# Side chains at the interface between a minibinder and GreA

The starting design was a 66-residue minibinder with three helices and a short tail, set against a mostly helical surface of the bacterial transcription elongation factor GreA. All structures and binding effects described here were predicted by computation, and none was measured.

Target sequence: MNKTPFTKQGYENLVNEQKELTKTRVDAVANLKTAREMGDLSENAAYRVARSKLSSVDRRLRFLTKILDNAYIMKVDFKGIVDVGCLVTVETNTANQTYQIVNSHESDIANGKISYYSPVGRALIGKRVNDVFEVTTPNGKISYKIKEIKIAS

Starting binder sequence: MTADELEEELIEIAKEFLKHMEAGNKKKAKKKAKEFDKVYKEYKKLTGESMDEIIERVLESIPPSQ

Here is the predicted structure of the unmutated complex.
């Protein structure tokens, strides 16, 4: 079984989500029992919403358990190269951008967290400051130059 | 109303239903469930989707750890 790397914060976020969903599950079970009492079950929105909510919580909990069982926290030994957990500032033809390289389960493109499996993330792994490279996207090629590499703390 | 507008309405009704269930207010929760049923009937006419299909999508828009 192959373990996958996470940032410390990414791992802790998932553990916290697991804890919160466990609490939510208690309420979801109670709500399902209550909804069964509200009327005919065949087309009863109350029952169907409550059932689907519990199913969603259980599905997410099972998923989180599987991920966390296979996770390890990557300890970054910075040697001047881009690796998982690094904050990388790049120059493009339009603007400078800062990315954090993360596990796909931590991905948040709006906040600059990109997966190491993504085209840009894969291209960044192993690069050094001042390296220049291109990434092919559906809309064409984007040229990058690495300006800065930091370790997120 | 459009299907998108009805879907947004179904999302809000489900949020209020869950809020009332969590607060233990069975009367208000039942009222919201009836509102959901009414809006869903209009939604089904436009989309043909089952109640389970729309509920699953509606719950995806609500944080699981409310």
């Amino acid at each position: 079984m192959n373990k996958t790397p996470f940032t410390k914060q990414g791992y802790e976020n998932l553990v916290n989500e697991q804890k919160e969903l466990t609490k939510t599950r208690v309420d979801a079970v109670a709500n399902l029992k209550t909804a069964r009492e509200m009327g005919d079950l065949s087309e009863n929105a109350a029952y169907r919403v409550a059932r689907s909510k519990l199913s969603s919580v259980d599905r997410r909990l099972r998923f989180l358990t599987k991920i966390l069982d296979n996770a390890y926290i990557m300890k970054v030994d910075f040697k001047g190269i881009v690796d998982v957990g690094c904050l990388v500032t790049v120059e493009t033809n339009t603007a400078n951008q800062t990315y954090q390289i993360v596990n796909s389960h931590e991905s948040d493109i709006a906040n600059g967290k990109i997966s190491y499996y993504s085209p840009v993330g894969r291209a960044l792994i192993g690069k050094r400051v001042n390296d220049v490279f291109e990434v092919t996207t559906p809309n064409g090629k984007i040229s990058y130059k690495i300006k800065e590499i930091k370790i997120a703390s | 109303m459009t299907a998108d507008e009805l879907e947004e309405e179904l999302i809000e009704i489900a949020k209020e239903f869950l809020k009332h269930m969590e607060a233990g207010n069975k009367k208000k929760a039942k009222k919201k469930a009836k509102e959901f049923d009414k809006v869903y009937k209009e939604y089904k006419k436009l989309t043909g989707e089952s109640m389970d299909e729309i509920i699953e999508r509606v719950l995806e828009s609500i944080p699981p750890s409310q």

The binder's helix 1 lay across the target from Val49 to Asn31, and helix 2 met Thr34, Met38, Ala45 and Ala46. Helix 3 ran along GreA from Ala45 to Lys53, where the backbone of the binder's Pro64 made a hydrogen bond. Each variant was built on the best design so far and compared with it. Mutations always refer to the binder.

## The face over GreA's Ala46 and Val49

The first variant was A33F+I55V. Ala33 in helix 2 had rested against the target's Ala46, and Ile55 in helix 3 against Arg48 and Val49. The modelled interface deteriorated sharply, and no reliable binding arrangement emerged. An alanine facing an alanine suggests little room for a phenyl ring, while valine shortens a side chain already in contact. Either change could have been responsible.

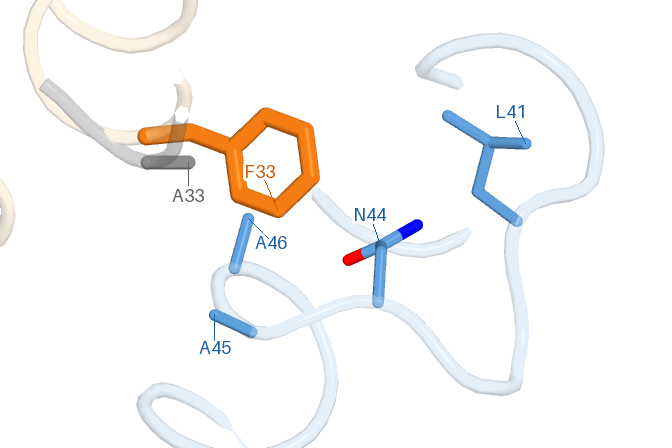
A33F near GreA's Leu41, Asn44, Ala45 and Ala46, with the old side chain gray, the new one orange and target residues blue. Dashes in these pictures mark polar contacts in a single prediction; the text goes by what most predictions agree on, which may be fewer bonds.

F17Y+M21F changed helix 1, where Phe17 had covered GreA's Ala46 and Val49, and Met21 had nestled among Asn31, Thr34, Ala35 and Met38. Predicted affinity was much lower, and the binder could not be placed with confidence. Tyrosine may have pushed a hydroxyl into a nonpolar contact, or a rigid ring may have fitted poorly where methionine could bend.

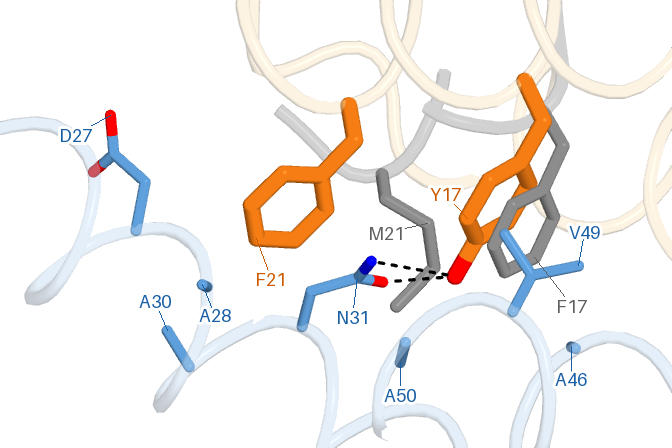
F17Y and M21F among target residues including Asp27, Asn31, Ala46 and Val49.

In L18R+I55L, both original residues had touched the target's Val49, with Ile55 also reaching Arg48. The pair was predicted to be very harmful and left the binding position uncertain. Arginine plausibly put charge where a nonpolar surface was needed. Leucine has the same size as isoleucine but branches differently, so it could not be assumed innocent.

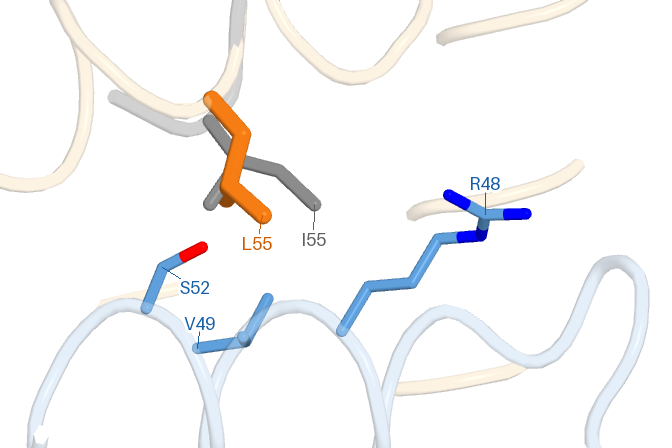
I55L beside GreA's Arg48, Val49 and Ser52, with the variant overlaid on the earlier design's pose.

## The arginine pair and the surrounding packing

D52W replaced the helix 3 aspartate that had formed salt bridges with GreA's Arg48 and Arg51. Predicted binding was reduced. The tryptophan leaned on Arg51, but the salt bridges were gone. Since this mutation came alone, it offered good evidence that a negative charge suited these arginines better than a large aromatic surface did.

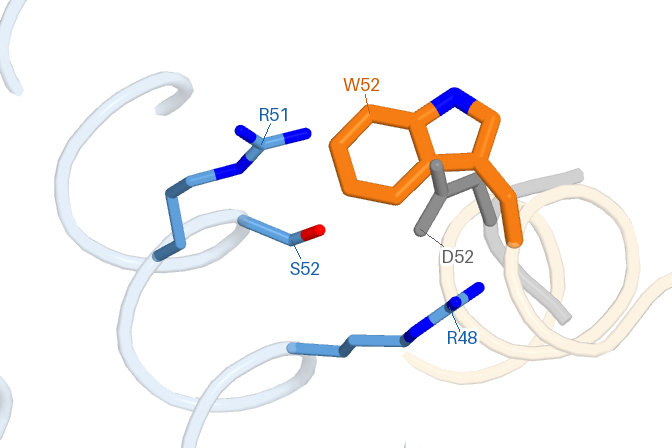
D52W facing the target's Arg48, Arg51 and Ser52.

L18K+K30I swapped nonpolar and charged character at two sites. Leu18 had contacted GreA's Val49, while Lys30 had lain against Met38 and hydrogen-bonded to its backbone. Predicted affinity fell steeply, with no dependable model of the complex. Isoleucine cannot make that side-chain hydrogen bond, and lysine at 18 would bring positive charge near the target's Val49 and Lys53. Both may have contributed.

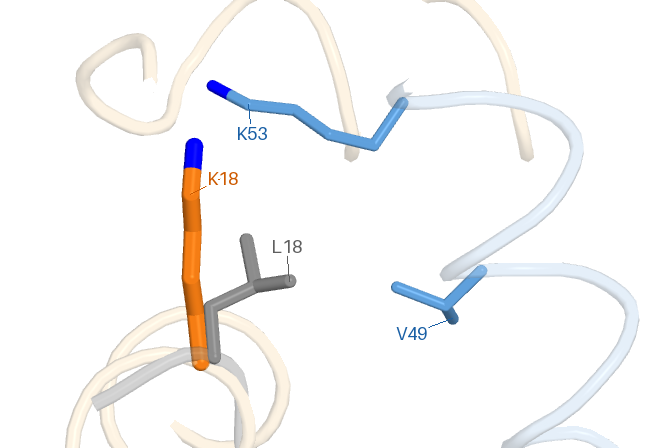
L18K near GreA's Val49 and Lys53, superimposed on the earlier design's pose.

M21Y+K26H altered neighbors on the target's Thr34, which both Met21 and Lys26 had touched. Met21 had also reached Asn31, Ala35 and Met38. The modelled interface became far poorer, and its geometry was uncertain. As with Phe21, a ring may have been too stiff for the site, although neither aromatic was tested alone.

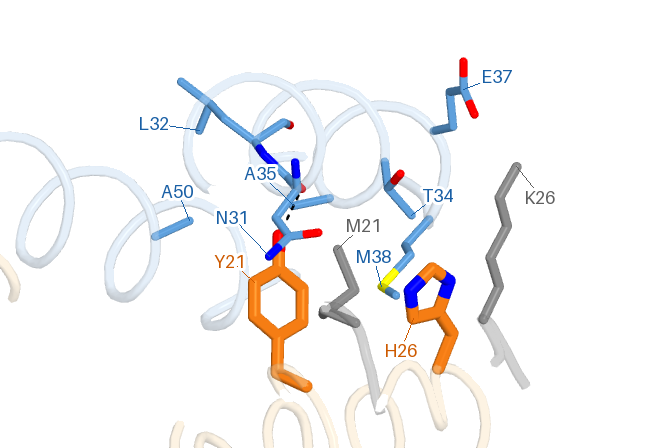
M21Y and K26H with target residues including Asn31, Thr34, Ala35 and Met38.

Next came F17W+M51I. Phe17 had sat on GreA's Ala46 and Val49, and Met51 on Ala45 and Arg48. Predicted binding was greatly reduced, and no convincing placement was found. Tryptophan may have overfilled the space, or the shorter, branched isoleucine may have failed to reproduce methionine's reach.

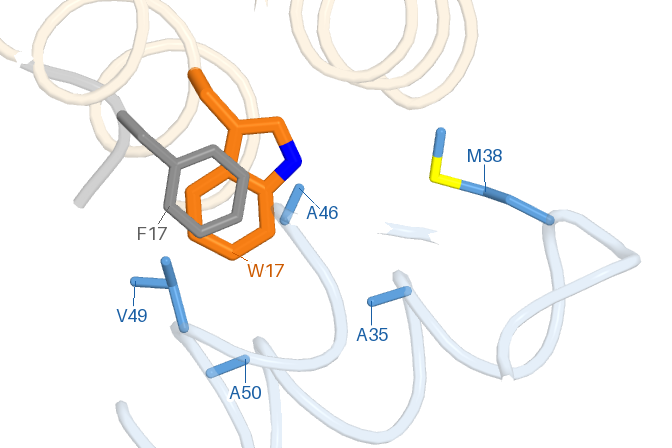
F17W beside GreA's Ala35, Met38, Ala46, Val49 and Ala50.

M51K+D52H changed adjacent residues in helix 3: Met51, which had packed against the target's Ala45 and Arg48, and Asp52, the partner of Arg48 and Arg51. This was predicted to be severely harmful, and the model gave no trustworthy contacts. Removing a negative charge and adding a positive one beside two arginines was a likely cause.

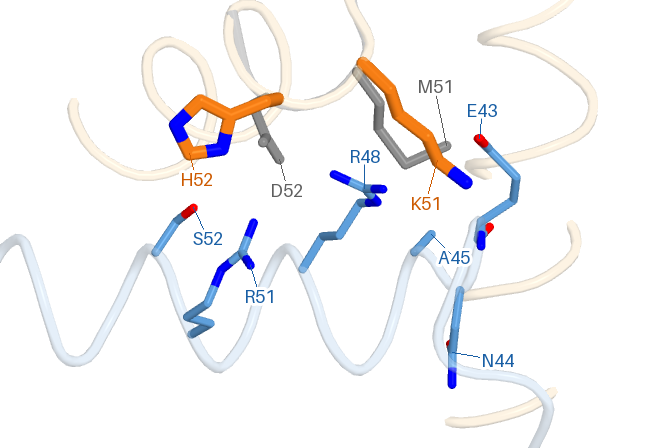
M51K and D52H near target residues including Ala45, Arg48 and Arg51, overlaid on the earlier design's pose.

L18G+D52E removed the side chain that had touched GreA's Val49 and lengthened the acid that had paired with Arg48 and Arg51. Predicted affinity was far lower, again without a well-defined complex. Glycine offers no side-chain packing and tends to destabilize helices, making it a strong suspect, though glutamate could also have misplaced the charge. The starting design remained the best design so far.

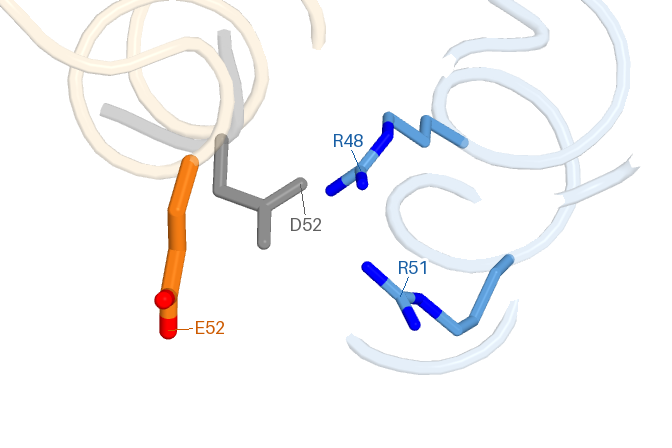
D52E next to GreA's Arg48 and Arg51, with the variant laid over the earlier design's pose.

## The end of helix 3, the tail and the edges of the site

In L59F+S65N, Leu59 had lain against the target's Ser52 and Lys53, while Ser65 in the tail had only grazed Leu21 and Thr24. The modelled interface improved, and both mutations were carried forward. Phe59 kept the leucine's contacts and added Val49 and Ser56, and Asn65 settled against Leu21. Elsewhere, the binder's Met21 lost contact with Ala35, and its Glu22 was no longer close to the like-charged Asp27. Broader coverage probably helped, but the gain could not be assigned to one mutation.

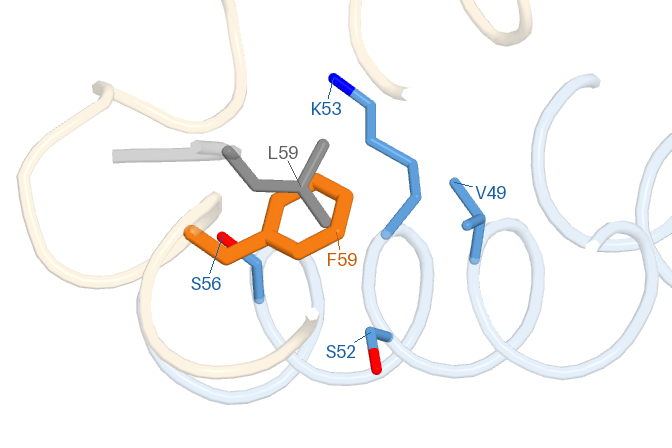
L59F against GreA's Val49, Ser52, Lys53 and Ser56.

A14I enlarged a helix 1 residue that had scarcely reached the target's Val49. Predicted affinity was higher, so Ile14 joined the best design so far. It packed directly against Val49, apparently filling space that alanine had left open beside this hydrophobic residue.

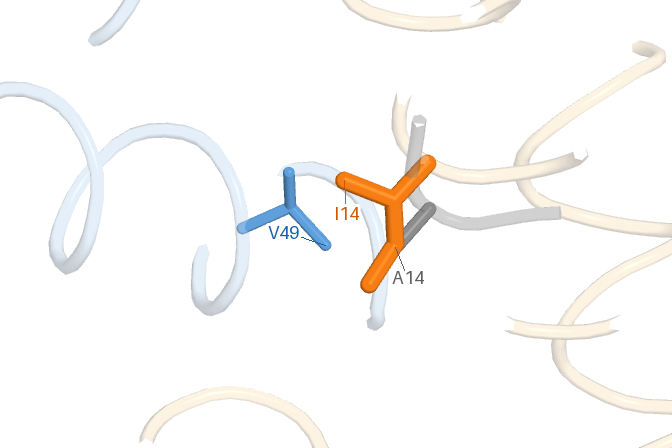
A14I beside the target's Val49.

E22N+D37I replaced two acids. Glu22 had been brushing GreA's Asn31. Asp37, which began with a hydrogen bond to the backbone of Ala45, by now had only marginal contact with Ala45 and Glu43. The pair was predicted to be helpful and was kept. Asn22 hydrogen-bonded to Asn31 and Ile37 packed against Leu41 and Ala45, although the binder's Leu18 lost its contact with Val49 and Phe59 lost Ser56. The new contacts may explain the gain, as may the removal of negative charge near the target's Asp27 and Glu43.

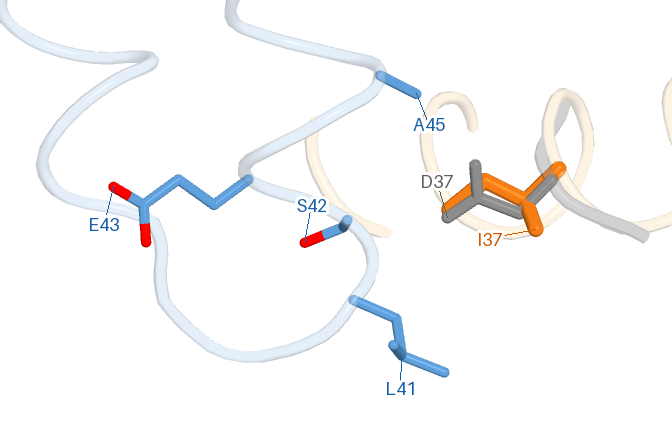
D37I near GreA's Leu41, Ser42, Glu43 and Ala45.

## Position 37 and the loop around GreA's Leu41

I37M+E56D changed Ile37, which had rested on the target's Leu41 and Ala45, and Glu56, which had lightly touched Ser52 and Arg59. Predicted binding was essentially unchanged, and the variant was not adopted. Met37 held Ala45 but lost Leu41, while Asp56 gained a hydrogen bond to Ser52. These effects may have cancelled, or both may have been small.

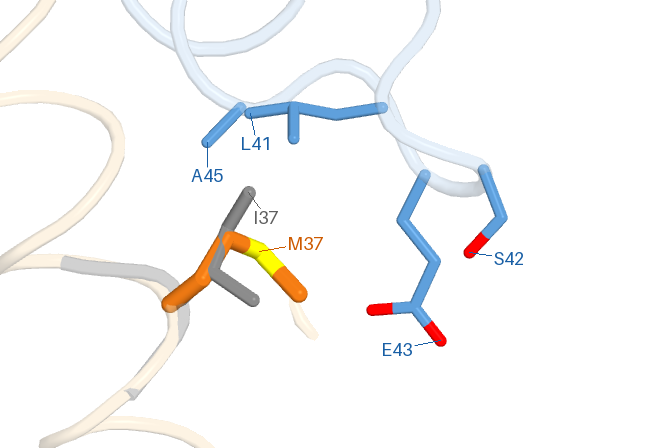
I37M alongside the target's Leu41, Ser42, Glu43 and Ala45.

I37M+S61M again replaced the isoleucine on GreA's Leu41 and Ala45, this time together with a serine that had no consistent target contact. The changes were predicted to be harmless but brought no advantage, so they were left behind. Met37 again packed only against Ala45, and Met61 found no lasting partner. This suggested that the Leu41 contact was dispensable.

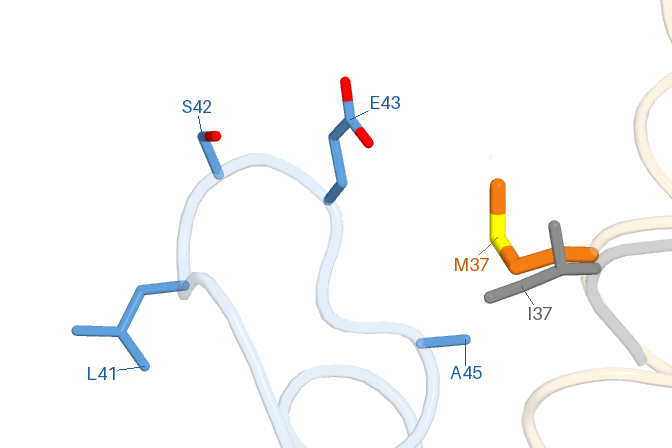
I37M with GreA's Leu41, Ser42, Glu43 and Ala45.

In I14M+I37F, the outgoing isoleucines had contacted the target's Val49 (from position 14) and Leu41 and Ala45 (from 37). The modelled interface deteriorated greatly. Met14 still touched Val49, but Phe37 merely skimmed Glu43. The binder's Leu18 regained Val49 and Phe59 regained Ser56, hinting at a shift in seating. The ring may have been too bulky, though the contacts did not fully explain so large a drop, and Met14 could have shared the blame.

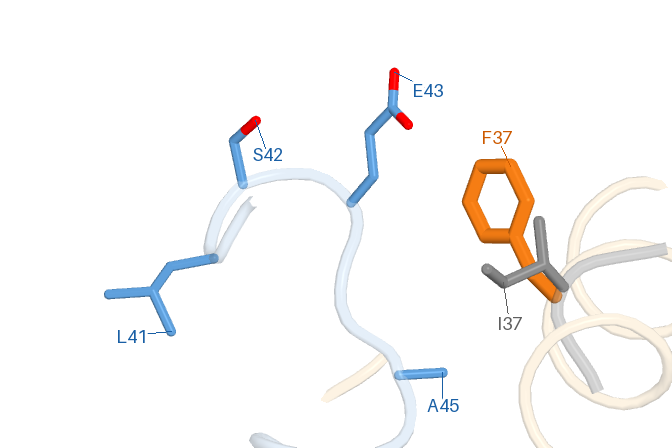
I37F near the target's Leu41, Ser42, Glu43 and Ala45.

I37L+F59M replaced Ile37, on GreA's Leu41 and Ala45, and Phe59, on Val49, Ser52 and Lys53. Predicted affinity stayed about level, and the best design so far was retained. Leu37 only grazed Ser42, and Met59 kept Ser52 and Lys53 but lost Val49. The contacts did not explain why these losses cost so little. They did suggest that lost packing at 37 was not the whole story for Phe37.

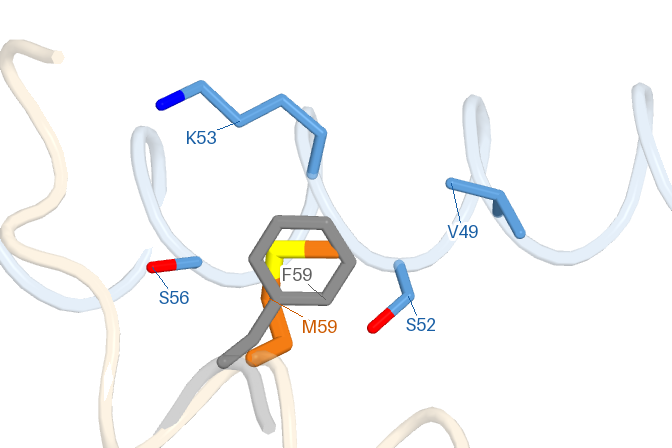
F59M against GreA's Val49, Ser52, Lys53 and Ser56.

## What GreA wants from a binder

The best design overall carried A14I+E22N+D37I+L59F+S65N. Its predicted binding was far better than that of the start, and its interface was modelled with confidence.

Final binder sequence: MTADELEEELIEIIKEFLKHMNAGNKKKAKKKAKEFIKVYKEYKKLTGESMDEIIERVFESIPPNQ

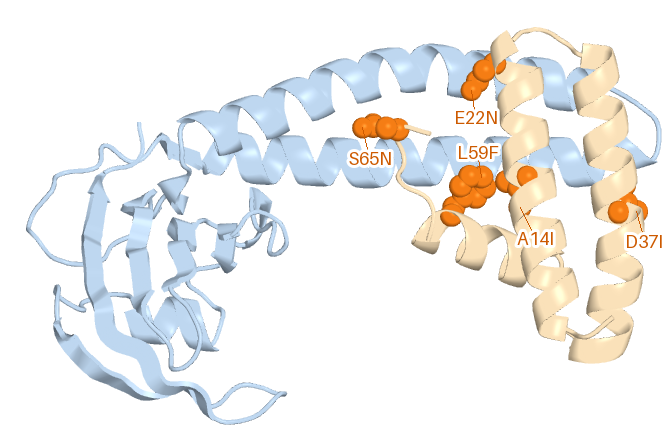
The final complex, with GreA pale blue, the binder pale orange and side chains that differ from the start shown as orange spheres.

The predictions favored a closely fitted nonpolar center. The binder's Ile14, Phe17, Ile55 and Phe59 surrounded GreA's Val49, while Ala33, Phe36, Ile37 and Met51 covered Ala45 and Ala46. Flexible Met21 fitted among the target's Asn31, Thr34, Ala35 and Met38. Enlarging position 14 from alanine to isoleucine was the one gain traced to a single mutation.

Around that center, the models favored complementary polar groups, most clearly the binder's Asp52 opposite Arg48 and Arg51. In the final model, its Asn22 also hydrogen-bonded to Asn31, and its Lys30 and Lys34 formed salt bridges with Asp40. The tail lay along the target's Leu21, Lys53, Val57 and Arg60. Positions 37 and 59 seemed more forgiving, tolerating methionine or leucine at 37 and methionine at 59.

The predictions argued against losing the charge at 52. They also disfavored variants with rings at 21, 33 or 37, a larger aromatic at 17, charge or glycine at 18, or replacements at 51 and 55. Those latter changes all came in pairs, so each is a reason for caution rather than a firm rule.